Mutating a minibinder against a fungal beta-glucosidase

The target was a beta-glucosidase from the Leotiomyceta fungi, an enzyme of the kind that cleaves glucose from glycosides. The chain used may be only one domain of the protein.

Target sequence: MNITPRYEFGFGLSYTAFELGNGGKVEASSLSNNSLSAKPNPDVKVEVGGHPELWEDVAIVTARVSNVGKVAGHTVPQLYVSFPSSTPRGTPIRVLRGFERVYLAAGETAEVSFRLKRRDVSYWDSDDQAWVVPEGVFTFNVGFSSRDLRGQGELKLR

The starting design, a minibinder of 72 residues: MKKYRVFFETEKGKKSSTIIEAEEIDLDNVDSIFEAVQKWAEENGLSDDEESKFANPNYIKGIDEISEEELQ

Here is the predicted structure of the unmutated complex.
Amino acid sequence: MNITPRYEFGFGLSYTAFELGNGGKVEASSLSNNSLSAKPNPDVKVEVGGHPELWEDVAIVTARVSNVGKVAGHTVPQLYVSFPSSTPRGTPIRVLRGFERVYLAAGETAEVSFRLKRRDVSYWDSDDQAWVVPEGVFTFNVGFSSRDLRGQGELKLR
Amino acid sequence: MKKYRVFFETEKGKKSSTIIEAEEIDLDNVDSIFEAVQKWAEENGLSDDEESKFANPNYIKGIDEISEEELQ
């Protein structure tokens, strides 16, 4: 029998409630001035760990997180990415691509930002032996667990 | 054992990443991720209870599973 309540992370912490602020609005925007190419620049030498462009930030997703309870506490906002339906595997993929542990006082709101690398928005094409950014609309879900998604945004990167 | 790239950002805003080896991590569960990274840090002498930035969940920002093909 557990005498201490279980927490998603940490022990002996306060009990409070969190929400996405601003009506659950999740904003996604490109960090590139131009549409992304499908593949990294083929003229650049591929290093151990993959093509260096795979690690460059290409998008940012932001949301507001509010502690709507009466005590301070921690929470871990999480970003899940769903790939466009055009992705060759035929089924949109929803994968965890960002998380941030935050501490909020009662009534406090903070903005969280998730920077996405080219690899985060690419699938591996085994025929081409390359990471490919699909055409179409990505969906970005933000929540407090994979089963507790509170807001959604969209972005087309190519 | 599988390989994962873990992404960190310190309180000074310095970004880094490292490759860890761990048993399969449930990547849909952030507590599983934090526990795996903490275990790895302890096993590699990179953690004590008060000073480890690698075991501090506030500095862990992301994780990707890495295939052997990507490491070559």
């Amino acid at each position: 029998m557990n005498i201490t309540p279980r927490y998603e992370f940490g022990f002996g912490l306060s009990y409070t409630a969190f929400e996405l602020g601003n009506g659950g609005k999740v904003e996604a925007s490109s960090l590139s001035n131009n549409s992304l190419s499908a593949k990294p620049n083929p003229d650049v030498k591929v290093e151990v760990g993959g093509h260096p462009e795979l690690w460059e930030d290409v998008a940012i997703v932001t949301a507001r997180v509010s502690n709507v309870g009466k005590v301070a506490g921690h929470t871990v906002p999480q970003l899940y990415v769903s790939f466009p339906s055009s992705t060759p595997r035929g089924t949109p993929i929803r994968v965890l691509r960002g998380f941030e542990r935050v501490y909020l006082a009662a009534g406090e709101t903070a903005e969280v930002s998730f920077r996405l690398k080219r690899r985060d928005v690419s699938y591996w094409d085994s025929d081409d032996q390359a990471w490919v950014v699909p055409e179409g609309v990505f969906t970005f879900n933000v929540g407090f667990s994979s089963r507790d998604l509170r807001g959604q945004g969209e972005l087309k990167l190519r | 054992m599988k390989k994962y790239r873990v992404f960190f950002e310190t309180e000074k805003g310095k970004k880094s990443s490292t490759i860890i080896e761990a048993e399969e991590i449930d990547l849909d569960n952030v507590d599983s991720i934090f526990e795996a990274v903490q275990k790895w840090a302890e096993e590699n002498g990179l953690s004590d209870d008060e000073e480890s930035k690698f075991a501090n969940p506030n500095y862990i920002k992301g994780i990707d599973e890495i295939s052997e093909e990507e490491l070559q």

The site on the target combined a strand carrying Leu96, Arg97 and Phe99, neighbouring Val76 and Gln78, the aromatic residues Trp55, Trp124 and Trp131, and charged residues including Glu100, Lys117 and Arg119. The binder met it mainly with its first helix, its strands and several loops, including the C-terminal tail.

All structures and outcomes here were computed, so they are predictions of binding and not measurements. Each trial was made on the working design, the best so far, and compared with it.

Trial 1, V30P, ranked about level with the starting design. The binder's Val30, in the first helix, packed against the target's Val76, Gln78 and Phe99. Proline kept these contacts and added Leu96. The two side chains are compact, nonpolar and similar in size, which may explain the tie. Valine stayed.

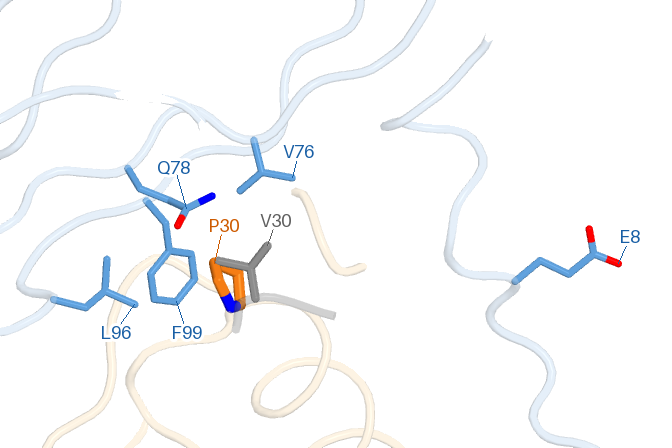
V30P near target Glu8, Val76, Gln78, Leu96 and Phe99, with the old side chain gray, the new one orange and target residues blue. In every panel, a dashed line is a polar contact in that particular model; the description keeps to bonds found in a majority of the models.

In trial 2, F7Y left the modelled interface essentially unchanged. The binder's Phe7, on the first strand, lay against target Trp55 and Lys117, and tyrosine did the same. The ring apparently did the work, while the added hydroxyl found no partner. The mutation was not kept.

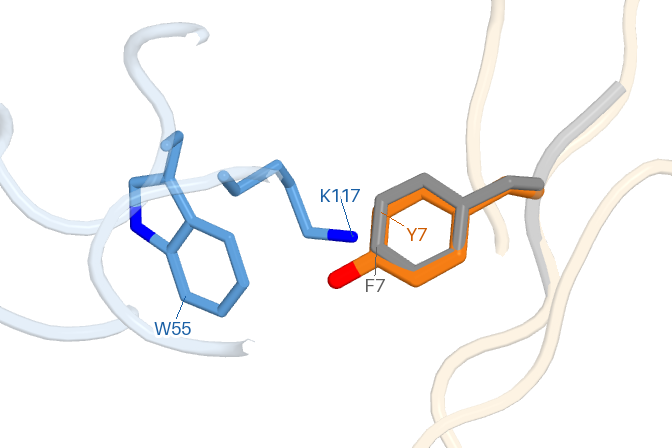
F7Y with target Trp55 and Lys117.

Trial 3, K61F, was far inferior by the score. Lys61, on the binder's third strand, had formed a backbone hydrogen bond with target Phe99 and a salt bridge with Glu100. With phenylalanine, the binder could not be placed with confidence. Losing the charge pair was a plausible cause, perhaps compounded by the bulky ring.

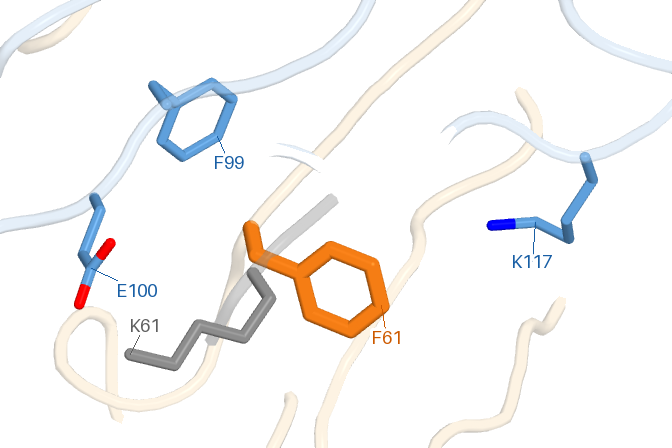
K61F with target Phe99, Glu100 and Lys117.

Trial 4, K61H, was expected to give a weaker binder. Again no reliable binding arrangement emerged. Histidine is polar, but it is shorter than lysine and mostly uncharged at neutral pH, so it was probably a poor partner for the target's Glu100.

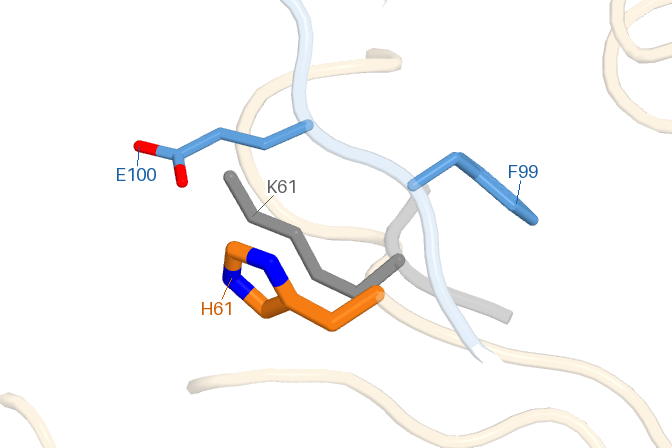
K61H with target Phe99 and Glu100.

Trial 5, L27V+Q72R, made no appreciable difference to the ranking. At binder loop position 27, valine only grazed target Leu96, as leucine had. At the end of the tail, Arg72 traded a faint contact with target Val48 for one with Gln129. Hydrogen bonds appeared elsewhere, including one from binder Asp28 to the backbone of target Leu96, but brought no net gain. Neither mutation was kept.

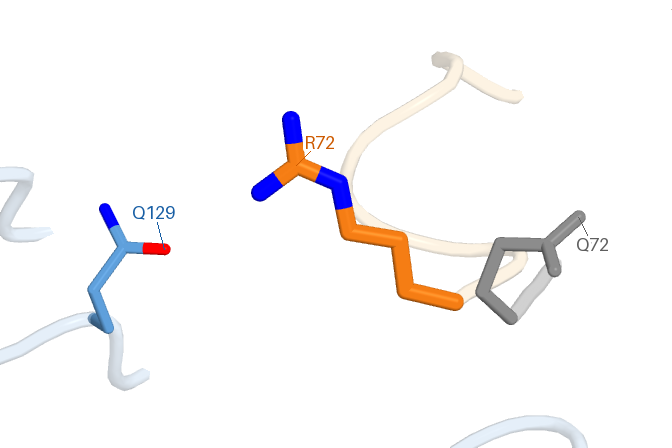
Q72R with target Gln129.

With V30L+P57Q in trial 6, the modelled interface deteriorated. Binder Val30 had sat on the target's Val76, Gln78 and Phe99, and Pro57, in a loop, had rested against Arg101. The variant's position was uncertain. Leucine may have crowded the patch, or glutamine may have loosened a loop that proline had stiffened; the trial could not separate the two.

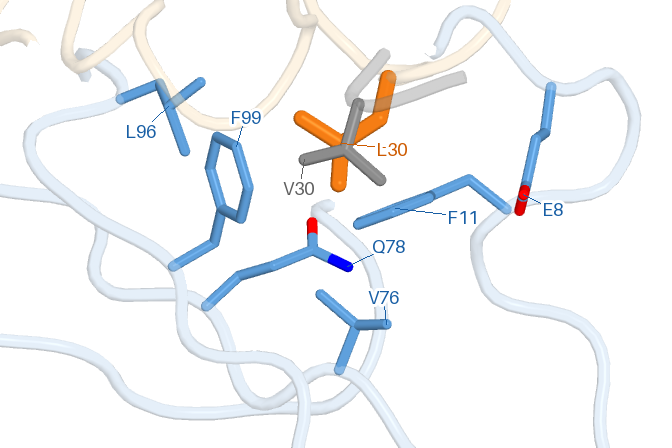
V30L with target Glu8, Phe11, Val76, Gln78, Leu96 and Phe99.

Trial 7, K61V, ranked lower and yielded no dependable model of the complex. Valine generally suits strands and retains the backbone groups needed to pair with target Phe99, but it cannot form a salt bridge. Aromatic, polar and aliphatic replacements had now all lost ground, suggesting that the lysine's charge and reach toward target Glu100 mattered.

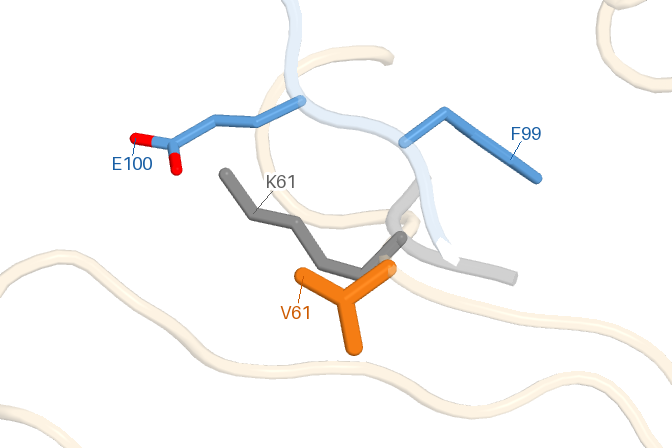
K61V with target Phe99 and Glu100.

In trial 8, F7Y+V30I was expected to hurt binding greatly. The binder no longer docked convincingly, leaving no contacts to compare. Because F7Y alone had been neutral, suspicion fell on Ile30, although an effect of the combination remained possible. Even one extra carbon may have been too much against the target's Val76, Gln78 and Phe99.

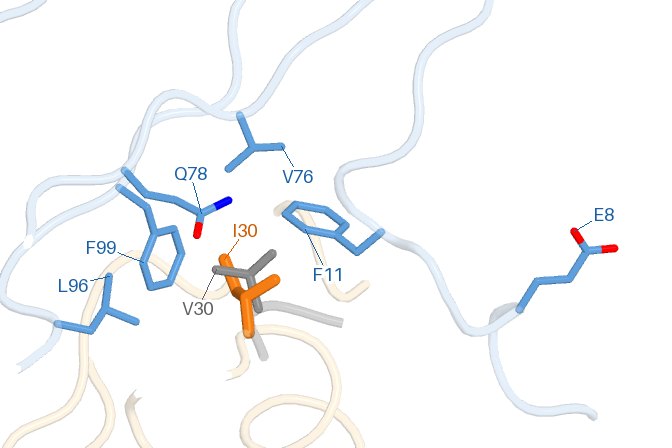
V30I with target Glu8, Phe11, Val76, Gln78, Leu96 and Phe99.

Trial 9, E69D, was neither superior nor inferior by the score. In the binder's tail, Glu69 had only brushed target Trp124, whereas the shorter aspartate packed against it. Binder Glu70 also gained a hydrogen bond to target Trp131. Extra contacts alone evidently did not ensure a better design, and Glu69 stayed.

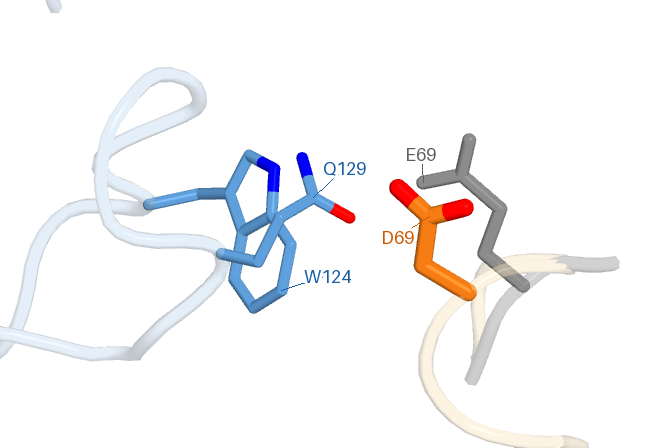
E69D with target Trp124 and Gln129.

Trial 10, L27F+I66T, ranked far lower. Both binder residues lay in loops at the fringe of the interface, Leu27 near target Leu96 and Ile66 near Arg119, yet the variant had no trustworthy placement. Such slight contacts did not explain the loss. Either mutation might have disturbed the binder's own shape.

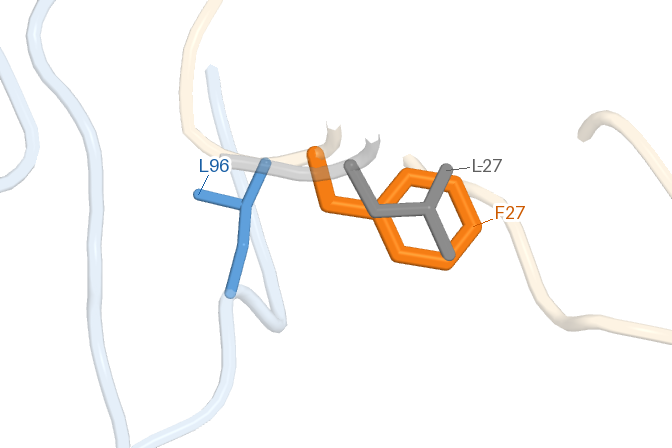
L27F with target Leu96, the variant laid onto the earlier design's pose.

In trial 11, V30A was expected to weaken binding. The model could not settle on a docking arrangement. Alanine lacks the two methyl groups with which valine covered the target's Val76, Gln78 and Phe99. Together with the earlier trials, this suggested a narrow size window at binder position 30, met by valine and proline.

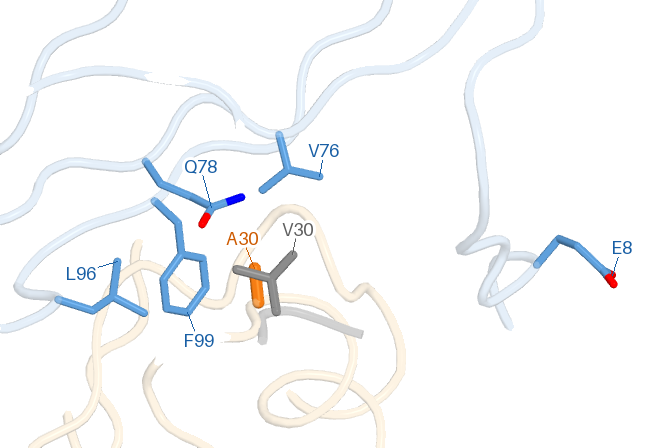
V30A with target Glu8, Val76, Gln78, Leu96 and Phe99.

Trial 12, E65T, proved inferior by the score, with the binder's placement in doubt. Glu65, on the binder's third strand, had hydrogen bonded to target Arg119 through its backbone, which threonine could also do, so the contacts offered no explanation. Losing a negative charge near a basic part of the target was one possibility.

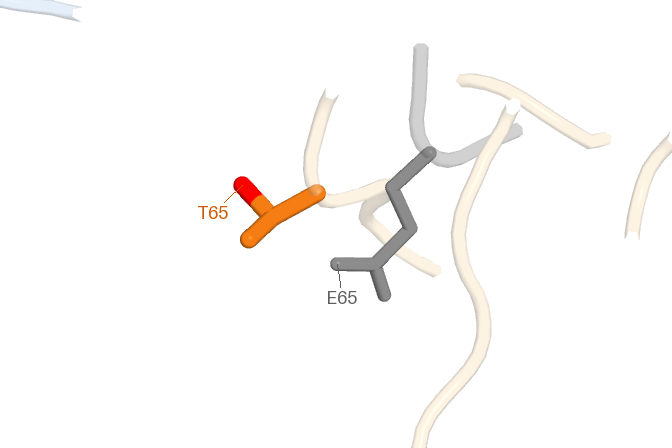
E65T, with no target residue close enough to be drawn.

In trial 13, D28N was expected to make a much stronger binder. Asp28, in the loop before the binder's first helix, had simply rested against target Ser146. Asn28 hydrogen bonded to the backbone of target Arg94 and Leu96, and its own backbone bonded to Tyr80. Binder Asp64 also gained a salt bridge with target Lys117.

Asparagine is nearly the same size as aspartate, but its neutral amide can both donate and accept hydrogen bonds, and it costs less to bury. That probably suited the exposed backbone of the target's strand. This variant became the working design.

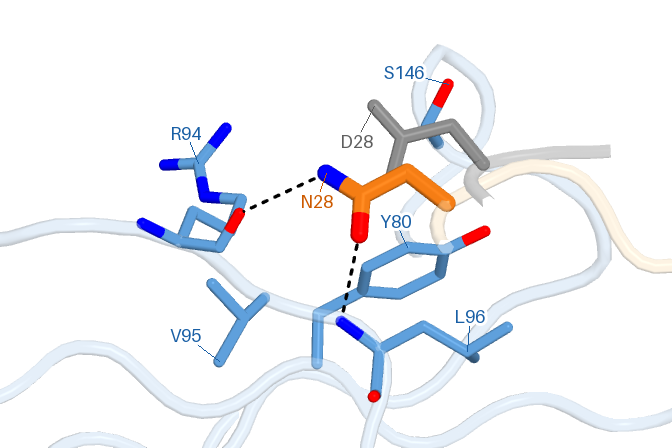
D28N with target Tyr80, Arg94, Val95, Leu96 and Ser146.

Trial 14, L71E, ranked below the new working design. Leu71, in the binder's tail, had lightly touched target Val48 and Gly49, while glutamate made no lasting contact. Neighbouring Glu70 gained packing against target Trp131 but lost its backbone hydrogen bond with Gly49. The charged side chain may have favored water and drawn the tail off this loop.

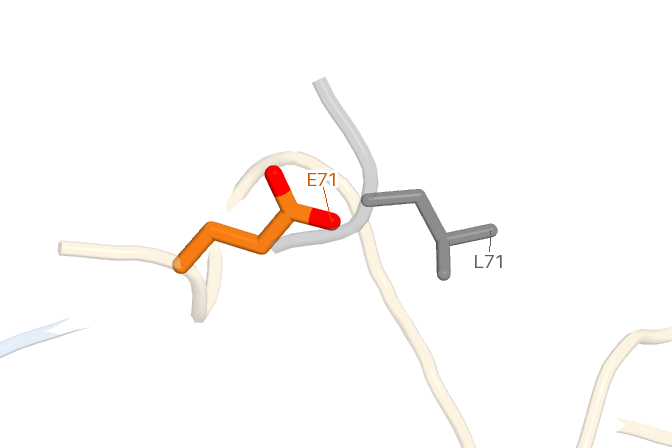
L71E, with the old binder laid onto the new pose and no target residue close enough to be drawn.

The modelled interface deteriorated sharply in trial 15, V30F+E42W, and no credible complex was obtained. Both positions lay in the binder's first helix, where Glu42 had scarcely reached target Arg6. A phenylalanine too large for the patch under Val30 would fit the earlier pattern, but the tryptophan could also have contributed.

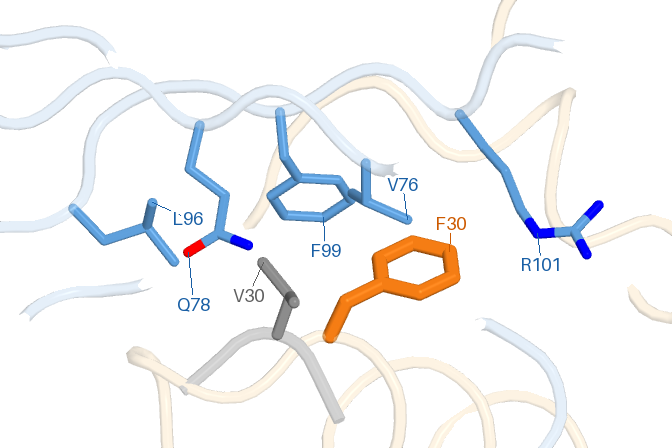
V30F with target Val76, Gln78, Leu96, Phe99 and Arg101.

Trial 16, I60M, was superior by the score. Both residues packed against target Phe99 from the loop before the binder's third strand. With methionine, the backbone bond from binder Lys61 to Phe99 and the salt bridge from binder Asp64 to target Arg97 returned, having lapsed in the working design, though Asn28 lost its bond to target Tyr80. The flexible, unbranched side chain may have let the strand seat better. I60M joined D28N in the working design.

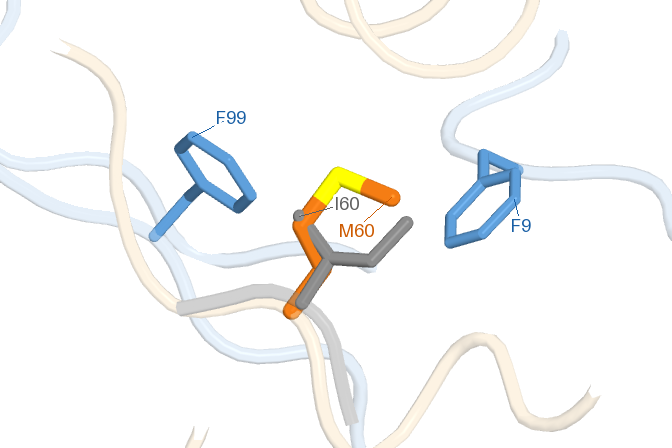
I60M with target Phe9 and Phe99.

Trial 17, M60V, was expected to hurt binding. Valine still touched target Phe99, but the Lys61 backbone bond and the Asp64 salt bridge with target Arg97 disappeared. Valine and isoleucine both branch next to the backbone and reach less far than methionine, which supported the idea that shape here governed how the adjacent strand lay. Met60 stayed.

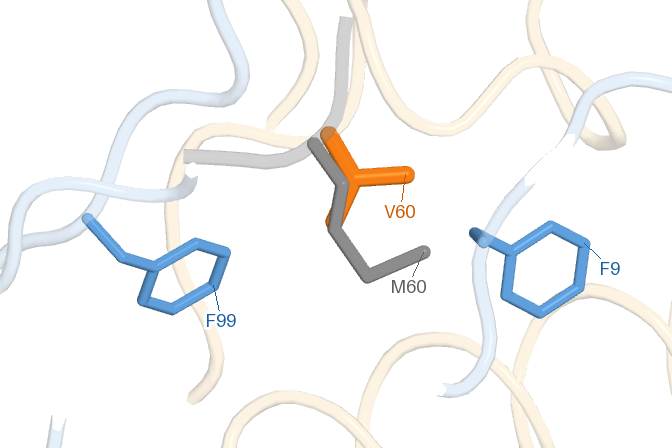
M60V with target Phe9 and Phe99.

In trial 18, F34W ranked much the same as the working design. Phe34, in the binder's first helix, packed on target Phe9, Val76 and Phe99; the larger tryptophan lay against Phe9 and Phe11 instead. Binder Asn28 added a bond to the backbone of target Arg94, and Lys61 packed against Glu100, but Pro57 lost its packing and Asp64 its bridge to Arg97. Gains and losses seemed to cancel, and phenylalanine was retained.

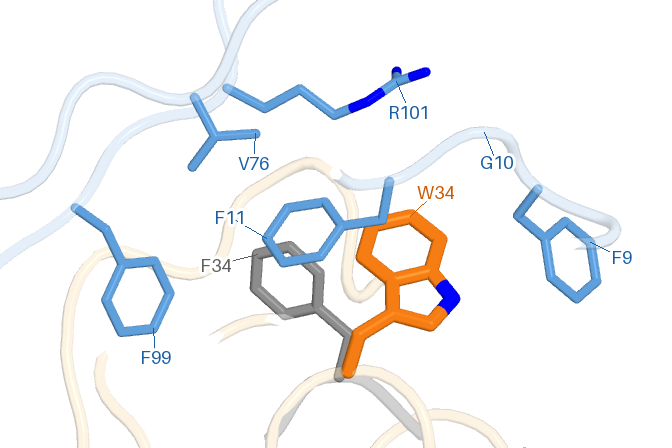
F34W with target Phe9, Gly10, Phe11, Val76, Phe99 and Arg101.

With G62S+E70D in trial 19, the modelled interface improved. On the binder's third strand, Gly62 had hardly touched target Phe99, whereas serine hydrogen bonded to Lys117. In the tail, Glu70 had made backbone bonds with target Gly49 and Gly50 and a salt bridge with Arg119. Asp70 gave up the backbone bonds, kept the bridge, packed against Trp55, Arg119 and Trp131, and hydrogen bonded to Trp131.

Binder Glu69 and Asp64 also gained packing on target tryptophans, while Asp64 lost its bridge to Arg119 and binder Ile66 left Trp55. The new hydroxyl and the shorter acid were both plausible contributors, but neither was tested alone. Both were carried forward.

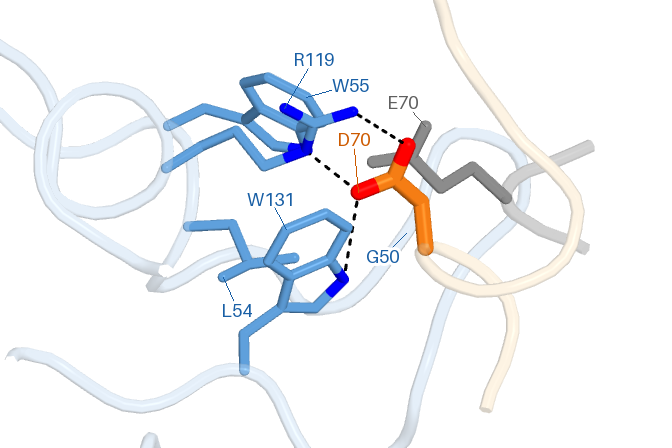
E70D with target Gly50, Leu54, Trp55, Arg119 and Trp131.

The best design overall thus carried D28N+I60M+G62S+E70D. It ranked far higher than the start, and its interface was predicted with confidence.

Final sequence: MKKYRVFFETEKGKKSSTIIEAEEIDLNNVDSIFEAVQKWAEENGLSDDEESKFANPNYMKSIDEISEEDLQ

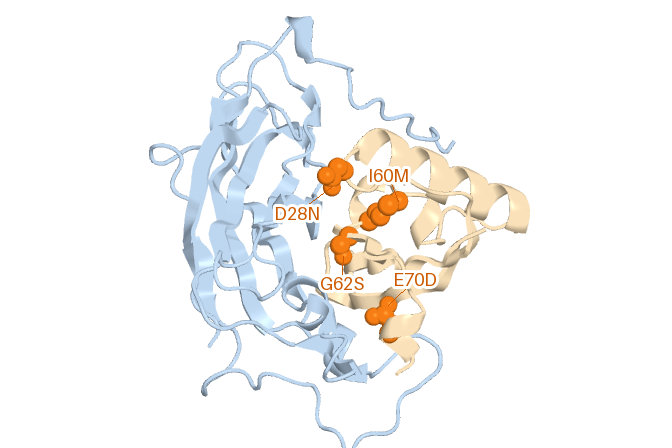
The whole final complex, with the target pale blue, the binder pale orange and side chains that differ from the start as orange spheres.

For this target, the predictions favored a binder that covered Phe99 with well-fitted nonpolar side chains: compact valine or proline at binder position 30, an aromatic ring at 34 and flexible methionine at 60, alongside Ile33. They most clearly favored a neutral amide at 28, bonding to the backbone of target Leu96. The binder's third strand did best with lysine at 61, paired with target Phe99 and bridged to Glu100, while Asp64 met Arg97 and Lys117. Serine at 62 and aspartate at 70 were favored as a pair, engaging target Lys117, Arg119 and Trp131, and either phenylalanine or tyrosine at 7 served against Trp55.

The predictions argued against alanine at binder position 30, and probably against anything larger than valine there. They also disfavored uncharged replacements at 61, short branched side chains at 60, threonine at 65, glutamate at 71 and the combination L27F+I66T.